Biochemist: The target is an orotidine 5'-phosphate decarboxylase domain-containing protein from Micrococcales: MSTPLVQIAIDVTSVGAARPLIHSARAAGADWIELGKPLIEFEGLNGVRQLMPELVGTYVLLDVMIVAAPEKYIRAAKDMGASNITVTALAPEETVAEAIAAGKRFGIDVTVDLFNTTDTLRKAQHFASLGADYLMVHFGVDQKRSQPQGSPIQLLSDVVGSVDVPVSYATYDIAESIAAVKAGARVIVQGEPLLSAPDTEAVLAEFISQTQSASKGA

The starting minibinder is: MDLDDFFARDEGLRRLFERFLSIQGEAFRREFGGRKPTAEELLAFLDAQDNPSFHRLRRRLREALAAA

Here is the predicted structure of the unmutated complex.
């Protein structure tokens, strides 16, 4: 079993608050740095571009959650030097397809985020077949209500078993991260609770170490 | 096979490789000692890492080698 990557989501709301957290996450050994959805919403893509000098040599994901007109966002990701951008599977399927195609044209990886979807397995298979570079699984509150017998880890396992692309999984605790790794997630996403810790670098480093050690179980 | 030949035919592959170097340049230089690897050597390195960040480069390079 290959060692999973850890993506640290920088979900604060200002560039000023983000800078020290980016340094802590990089020092802790994060594989990917996510410029989080609230950060982008409060600062704009043009605002968060200010952080890119701090991210030279890092795989950067922009959690835009594209809903429409994907080319302009993917072009912006290329122009600022990002590596990956998210599109929501809640968007029309034609919009998701266009995001995937634009990602190929601009050399930007596209993650299709399956958050809050219904018919999730079919959508995962469909978007993987269209060439999505990653799929992201996490179970929203509304999704749990509509699928009361559903398990986030079981959904993750089903998606992993049905597609050939790497699957990422968002988690809030270490036990869930370990379960997700064992279920075949290749990227584990964590952020906000750990980012508020007083010794942020050490807490992130411990999370990364424990998560990546889970792949060593035979 | 010579990586430059593949890059001349496939700008997308070249761009993926350049992004890989921008992130993994130190690991790449450590592995190959400053020399340019063959396409087969690069693919073997990427396969041994099994790093999802570069799965698209791995796939496209594998496809290019199979077609050669």
């Amino acid at each position: 079993m290959s060692t999973p990557l850890v993506q640290i989501a920088i979900d604060v709301t200002s560039v000023g608050a983000a800078r020290p957290l980016i340094h802590s996450a990089r020092a802790a050994g994060a594989d990917w740095i996510e410029l989080g959805k609230p950060l982008i919403e409060f600062e704009g893509l043009n605002g968060v571009r200010q952080l890119m000098p701090e991210l030279v040599g890092t795989y950067v994901l922009l959690d835009v959650m594209i809903v429409a007109a994907p080319e302009k966002y993917i072009r912006a990701a290329k122009d600022m030097g990002a590596s990956n951008i998210t599109v929501t599977a809640l968007a029309p399927e034609e919009t998701v397809a266009e995001a995937i195609a634009a990602g190929k044209r601009f050399g930007i990886d596209v993650t299709v985020d399956l958050f809050n979807t219904t018919d999730t397995l079919r959508k995962a298979q469909h978007f993987a077949s269209l060439g999505a570079d990653y799929l992201m699984v996490h179970f929203g509150v509304d999704q749990k209500r509509s699928q009361p017998q559903g398990s986030p880890i079981q959904l993750l396992s089903d998606v992993v078993g049905s597609v050939d692309v790497p699957v990422s999984y968002a988690t809030y605790d270490i036990a869930e991260s370990i379960a997700a790794v064992k279920a075949g997630a290749r990227v584990i996403v964590q952020g906000e609770p750990l980012l508020s810790a007083p010794d942020t670098e050490a807490v992130l480093a411990e999370f990364i170490s424990q998560t990546q050690s889970a792949s060593k179980g035979a | 096979m010579d990586l430059d030949d593949f890059f001349a035919r496939d700008e997308g592959l070249r761009r993926l490789f350049e992004r890989f170097l921008s992130i993994q340049g130190e690991a790449f230089r450590r592995e190959f000692g400053g020399r340019k690897p063959t396409a087969e050597e690069l693919l073997a390195f990427l396969d041994a890492q099994d790093n999802p960040s570069f799965h698209r480069l791995r796939r496209r390079l594998r496809e290019a080698l199979a077609a050669a």

Structural biologist: All structures and binding outcomes here are computed, not measured.

Biochemist: Suppose I say that p.Arg15Tyr, p.Arg19His, p.Pro52Val and p.Arg56Asp in the binder would together impair recognition. True?

Structural biologist: True, predicted recognition is severely impaired, and no reliable pose emerges. In the starting design, our template, binder Arg19 and Arg56 form salt bridges with target Asp109 and Asp133. Removing those positive charges may hurt, but no replacement is isolated.

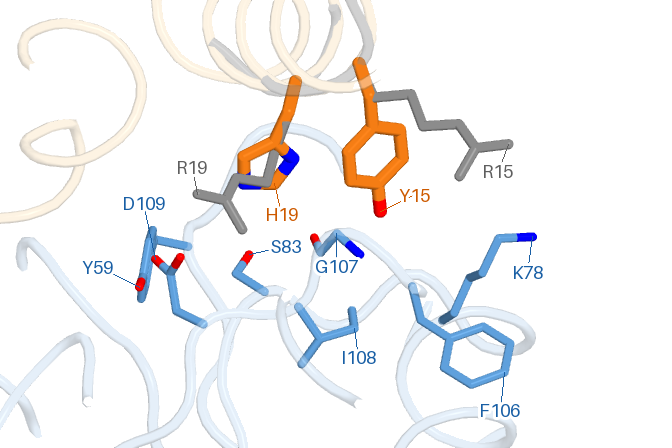
Replacements p.Arg19His and p.Arg15Tyr overlaid on the template's pose near target Ser83 and Asp109, with old side chains gray, new ones orange and target residues blue. Only one of the repeated predictions is pictured each time, with dashes for its possible hydrogen bonds; the description keeps to bonds found in a majority of the models.

Biochemist: Would the p.Pro52Arg mutant bind better or worse than the template?

Structural biologist: Far worse, by prediction. Binder loop residue Pro52 rests against target Leu5, Pro166 and Arg186. The mutant cannot be placed confidently; a positive charge probably suits neither hydrophobic neighbors nor another arginine.

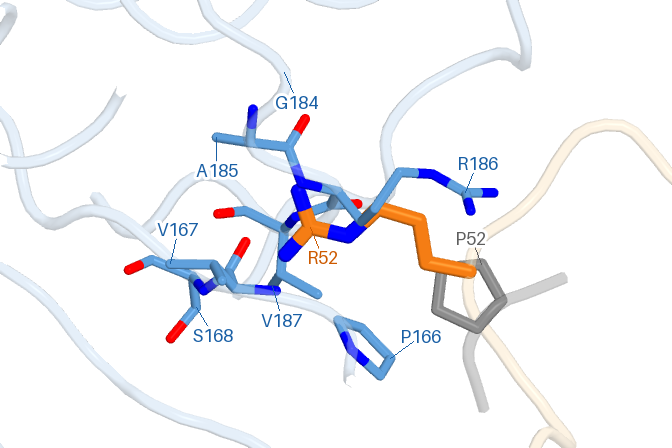
Replacement p.Pro52Arg overlaid on the template's pose, beside target Pro166 and Arg186.

Biochemist: Is p.Pro52Lys harmful or helpful to the complex?

Structural biologist: Very harmful in the model, again without a dependable pose. Lysine is also long and positive, suggesting the same mismatch.

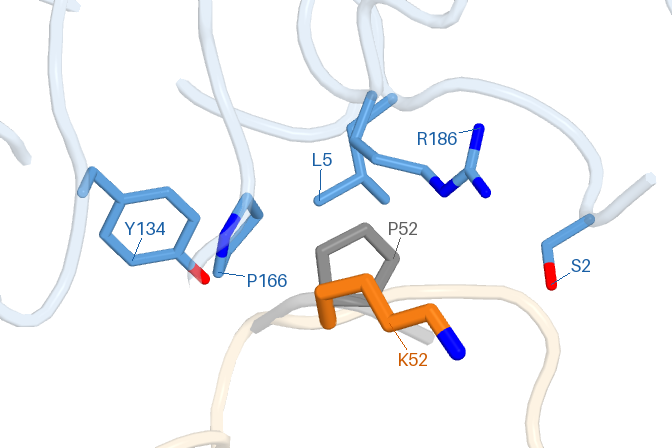
Replacement p.Pro52Lys with target Leu5, Pro166 and Arg186.

Biochemist: Hypothetically, would p.Asp50Glu make binding worse or better?

Structural biologist: Much worse, as computed. Binder loop residue Asp50 hydrogen-bonds to target Ser2 and pairs with target Arg186. An extra methylene might misplace the carboxylate, though the pose is too uncertain to tell.

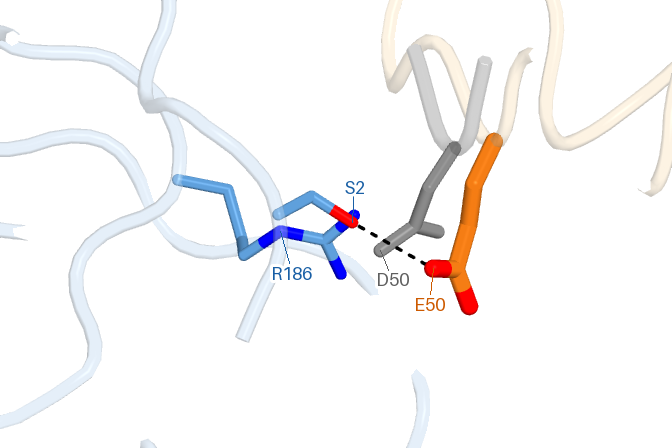
Replacement p.Asp50Glu with target Ser2 and Arg186.

Biochemist: Pick the word for binding with p.Pro52Ile: stronger or weaker?

Structural biologist: Stronger, by a large predicted margin, and this becomes the template. Isoleucine keeps proline's packing partners and its backbone hydrogen bond to target Tyr134, while binder Asp50 lets go of target Arg186. The branched hydrocarbon may fill the patch better, but the contacts alone don't explain the gain.

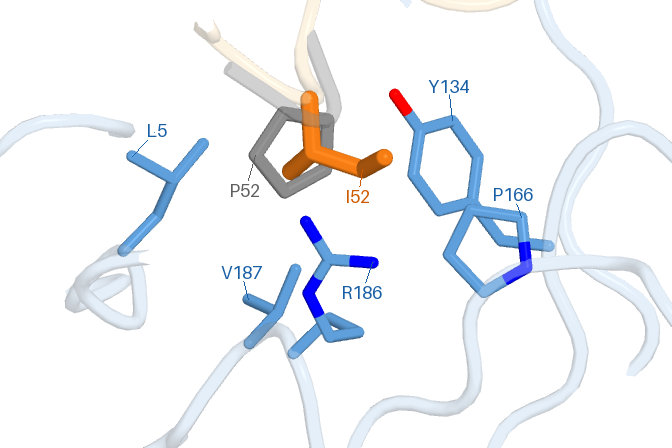
Replacement p.Pro52Ile with target Leu5, Tyr134, Pro166 and Arg186.

Biochemist: Tell me whether combining p.Arg15Ile, p.Ile23Val, p.Asp50Glu and p.Ile52Val affects binding.

Structural biologist: It seems to: predicted binding weakens sharply. Both valines still pack, but binder positions 15 and 50 lose hydrogen bonds to target Arg105 and Ser2, and binder Arg19 loses its salt bridge. The blame can't be apportioned.

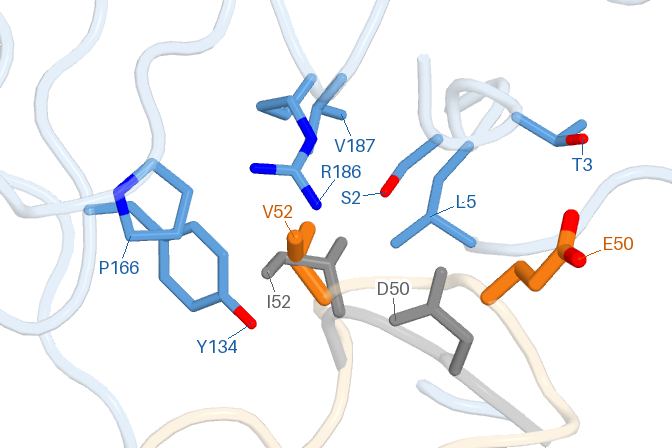
Replacements p.Ile52Val and p.Asp50Glu with target Ser2, Leu5 and Pro166.

Biochemist: The replacement p.Arg56Lys would impair recognition. True?

Structural biologist: True, modelled recognition is impaired. In binder helix 4, lysine keeps the salt bridge to target Asp133 and adds one to Asp109, but lacks arginine's hydrogen bonds to the target backbone at Gly131 and Ala132. Binder His55 also releases target Asp133, so the losses may outweigh the gain.

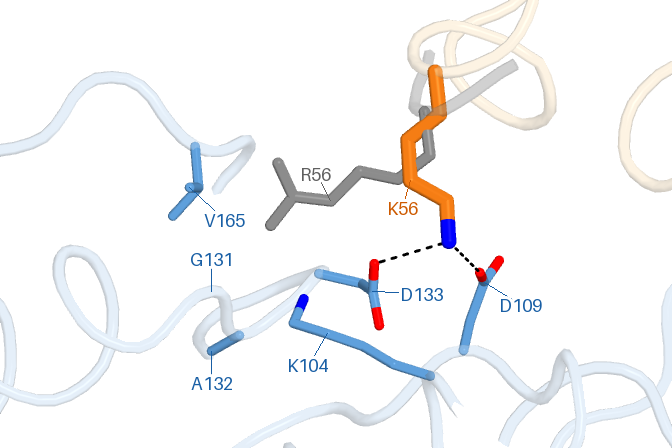
Replacement p.Arg56Lys with target Asp109, Gly131, Ala132 and Asp133.

Biochemist: Would a mutant with p.Arg15Met, p.Ile23Tyr, p.Ile52Trp and p.His55Tyr bind better or worse than the template?

Structural biologist: Far worse, the prediction says, with no trustworthy pose. Three packing residues become larger aromatics, so crowding is plausible but unproven.

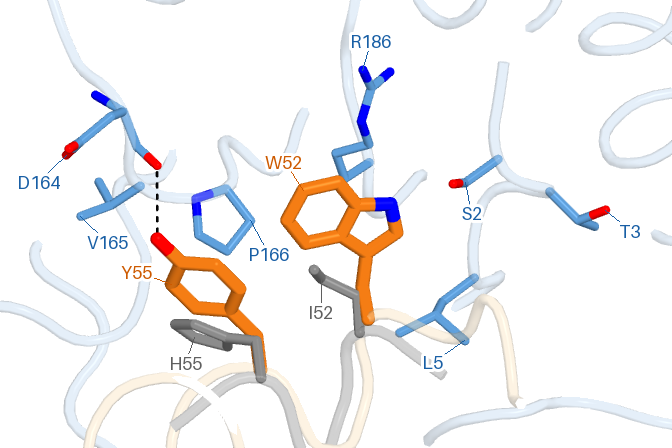
Replacements p.Ile52Trp and p.His55Tyr with target Leu5, Pro166 and Arg186.

Biochemist: Are p.Arg19Ser, p.Ile23Tyr, p.Ser53Gly and p.Arg56Glu together harmful or helpful?

Structural biologist: Predicted to be very harmful, leaving the pose unresolved. Glycine lacks a hydroxyl to offer target Trp32, and both salt-bridging arginines go. Glutamate might also repel target Asp133.

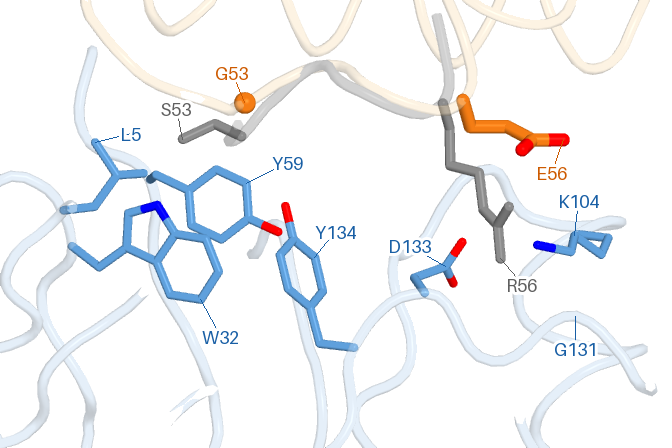
Replacements p.Arg56Glu and p.Ser53Gly overlaid on the template's pose, near target Trp32, Tyr59 and Asp133.

Biochemist: Would p.Ser22Val, hypothetically, make binding worse or better?

Structural biologist: Much worse in the model. Either residue, in binder helix 2, only grazes target Gly57. Binder Arg56 stops packing against target Asp133, which hardly explains so large a drop.

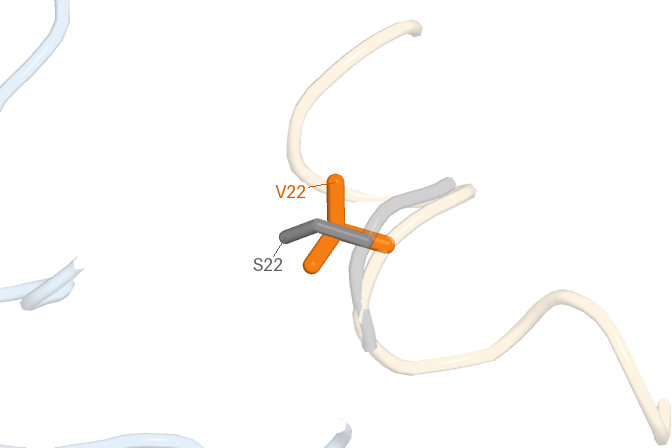
Replacement p.Ser22Val, with no target residue near enough to draw.

Biochemist: Which word fits binding with p.Asp47Glu: stronger or weaker?

Structural biologist: Weaker, as predicted. This position in binder helix 3 makes no lasting target contact either way, so the contacts offer no explanation.

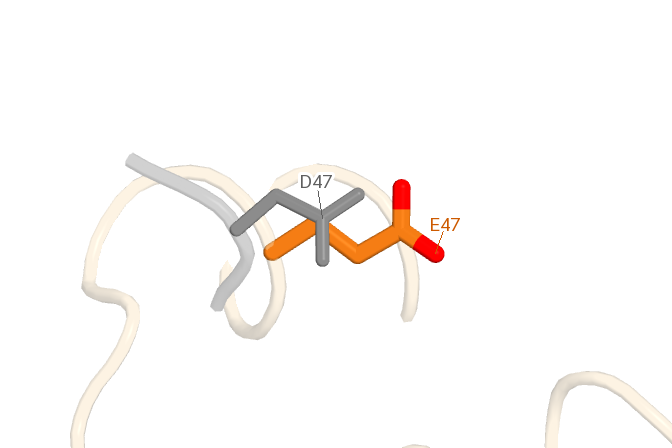
Replacement p.Asp47Glu, with no target residue within drawing range.

Biochemist: Tell me whether p.Met1His, p.Arg15Tyr, p.Gln49Leu and p.Arg56Lys together affect binding.

Structural biologist: They seem to: predicted binding improves, and all four enter the template. In binder helix 2, Arg15 hydrogen-bonds to the backbone of target Arg105; Tyr15 instead bonds to the backbone of target Lys78 and Ala82 and lies against Lys78, Gly107 and Ile108. Binder Lys56 keeps target Asp133 and shifts its hydrogen bonds to target Gly103 and Ile108. Binder Arg59 and Arg60 gain contacts, Arg19 loses its salt bridge, and positions 1 and 49 have no steady partner. Tyrosine's broad contact may help, since Lys56 alone is unfavorable, but nothing isolates it.

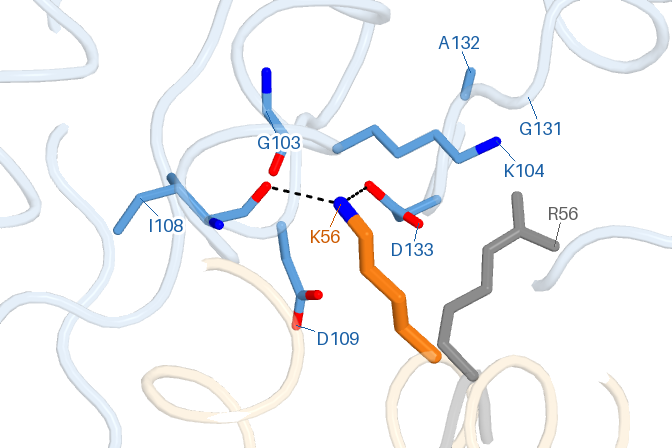
Replacement p.Arg56Lys with target Gly103, Ile108 and Asp133.

Biochemist: Combining p.Ser22Val, p.Asn51Asp, p.His55Arg and p.Arg60Asn would impair recognition. True?

Structural biologist: Not true; predicted recognition stays about level, and the template stands. Binder Arg55 preserves histidine's hydrogen bond to the backbone of target Asp133, while binder positions 22 and 51 remain marginal. Binder Asn60 loses target Lys104, perhaps offset by new packing from binder Glu11.

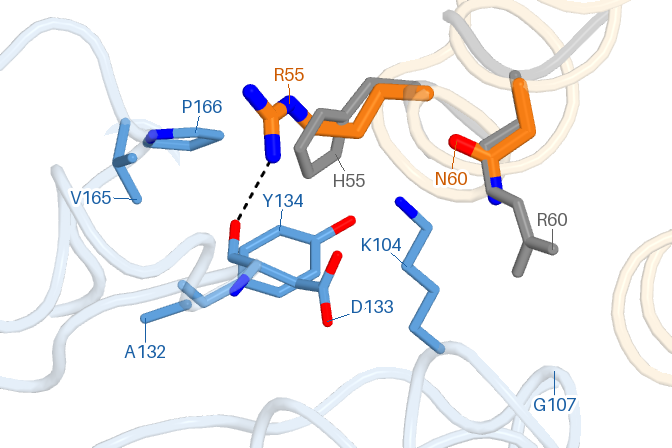
Replacements p.His55Arg and p.Arg60Asn with target Lys104, Asp133 and Tyr134.

Biochemist: Would a mutant with p.Glu11Gln, p.Leu16Ile, p.Arg19Asn and p.Ile23Thr bind better or worse than the template?

Structural biologist: Far worse, as computed. Binder position 11 loses its salt bridge to target Lys78, and position 19 trades target Gly81 and Ser83 for Gly107. Binder Ile16 and Thr23 still pack, so the lost charges are possible culprits.

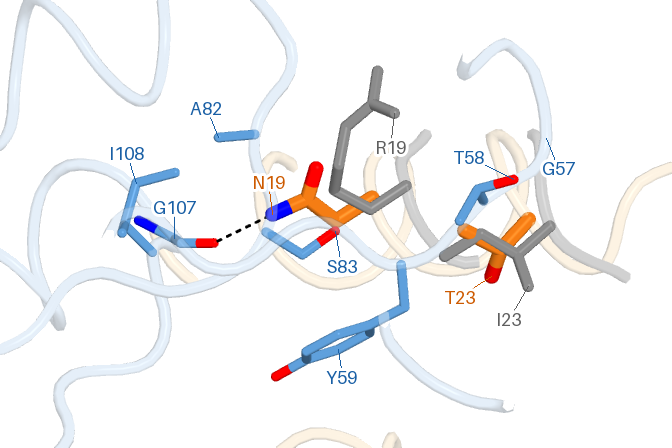
Replacements p.Ile23Thr and p.Arg19Asn with target Tyr59, Ser83 and Gly107.

Biochemist: Is p.His55Trp harmful or helpful?

Structural biologist: Very harmful, by prediction. Tryptophan keeps histidine's target partners, Asp133, Tyr134 and Pro166, and adds Val165, but binder Leu16, Ile23 and Lys56 lose contacts. Despite gains elsewhere, the bulky ring may shift how the binder sits.

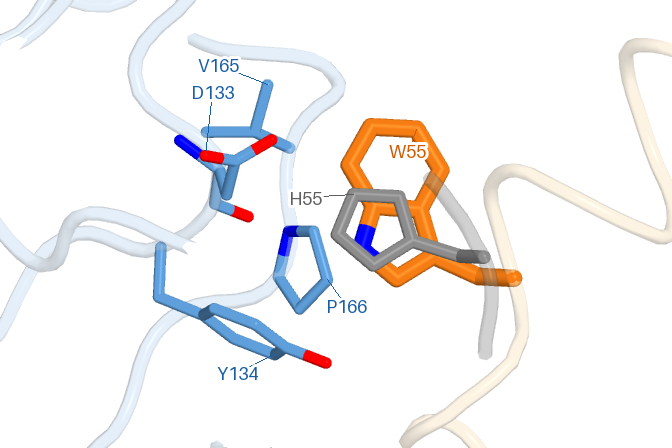
Replacement p.His55Trp with target Asp133, Tyr134, Val165 and Pro166.

Biochemist: Hypothetically, would p.Ser22Val make the current template worse at binding or better?

Structural biologist: Worse, the model says. Valine, like serine, merely brushes target Gly57, and binder Arg19 even gains hydrogen bonds, so the decline is unexplained.

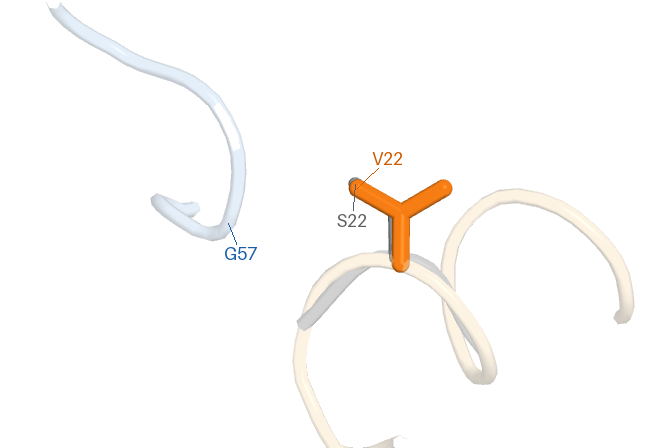
Replacement p.Ser22Val with target Gly57.

Biochemist: Pick the word for binding with p.Tyr15Ala, p.Ile52Pro, p.His55Arg and p.Lys56Arg: stronger or weaker?

Structural biologist: Far weaker in the prediction. Binder Ala15 loses all of tyrosine's contacts, while positions 52, 55 and 56 keep most partners. Losing the ring and restoring the less favored proline could both contribute.

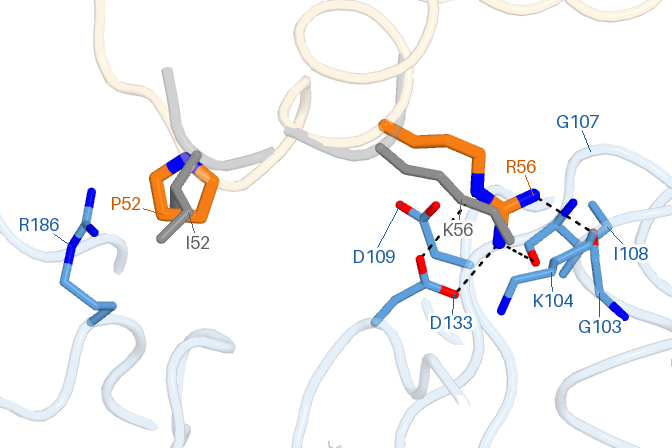
Replacements p.Lys56Arg and p.Ile52Pro with target Asp109, Asp133 and Arg186.

Biochemist: Which design comes out best overall?

Structural biologist: The one carrying p.Met1His, p.Arg15Tyr, p.Gln49Leu, p.Pro52Ile and p.Arg56Lys. Its interface is confidently modelled, and it is predicted to bind far better than the start: HDLDDFFARDEGLRYLFERFLSIQGEAFRREFGGRKPTAEELLAFLDALDNISFHKLRRRLREALAAA

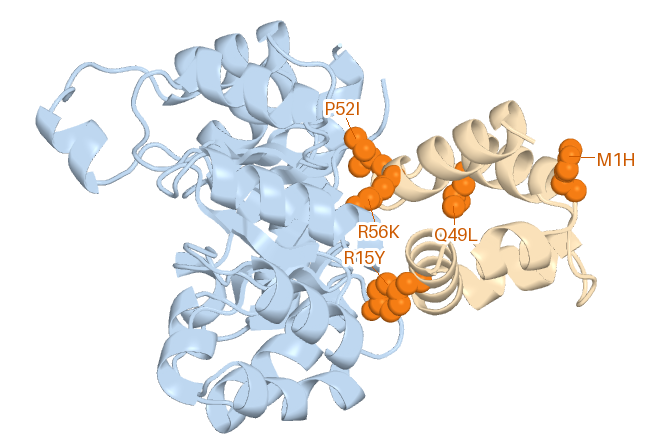
The final complex, with the target pale blue, the binder pale orange and side chains that differ from the start as orange spheres.

Biochemist: What does this target want from a binder?

Structural biologist: The predictions most clearly favor isoleucine at binder position 52, against target Leu5, Pro166 and Arg186. Nearby, they retain small polar residues, binder Asp50 and Ser53, for target Ser2 and Trp32. Around target Asp133, they favor histidine at binder position 55, with arginine tolerated in one combination, and a positive side chain at 56, arginine or lysine depending on context.

In binder helix 2, where support comes from combined replacements, the favored set is acidic Glu11 facing target Lys78, aromatic Tyr15 over target Gly107 and Ile108, long polar Arg19 beside target Gly81 and Ser83, and hydrophobic Ile23 against target Tyr59.

The predictions disfavor positive charge at binder position 52, tryptophan at 55, glutamate at 47 or 50, and probably acids at 56. They also disfavor valine alone at 22, although that position scarcely reaches the target.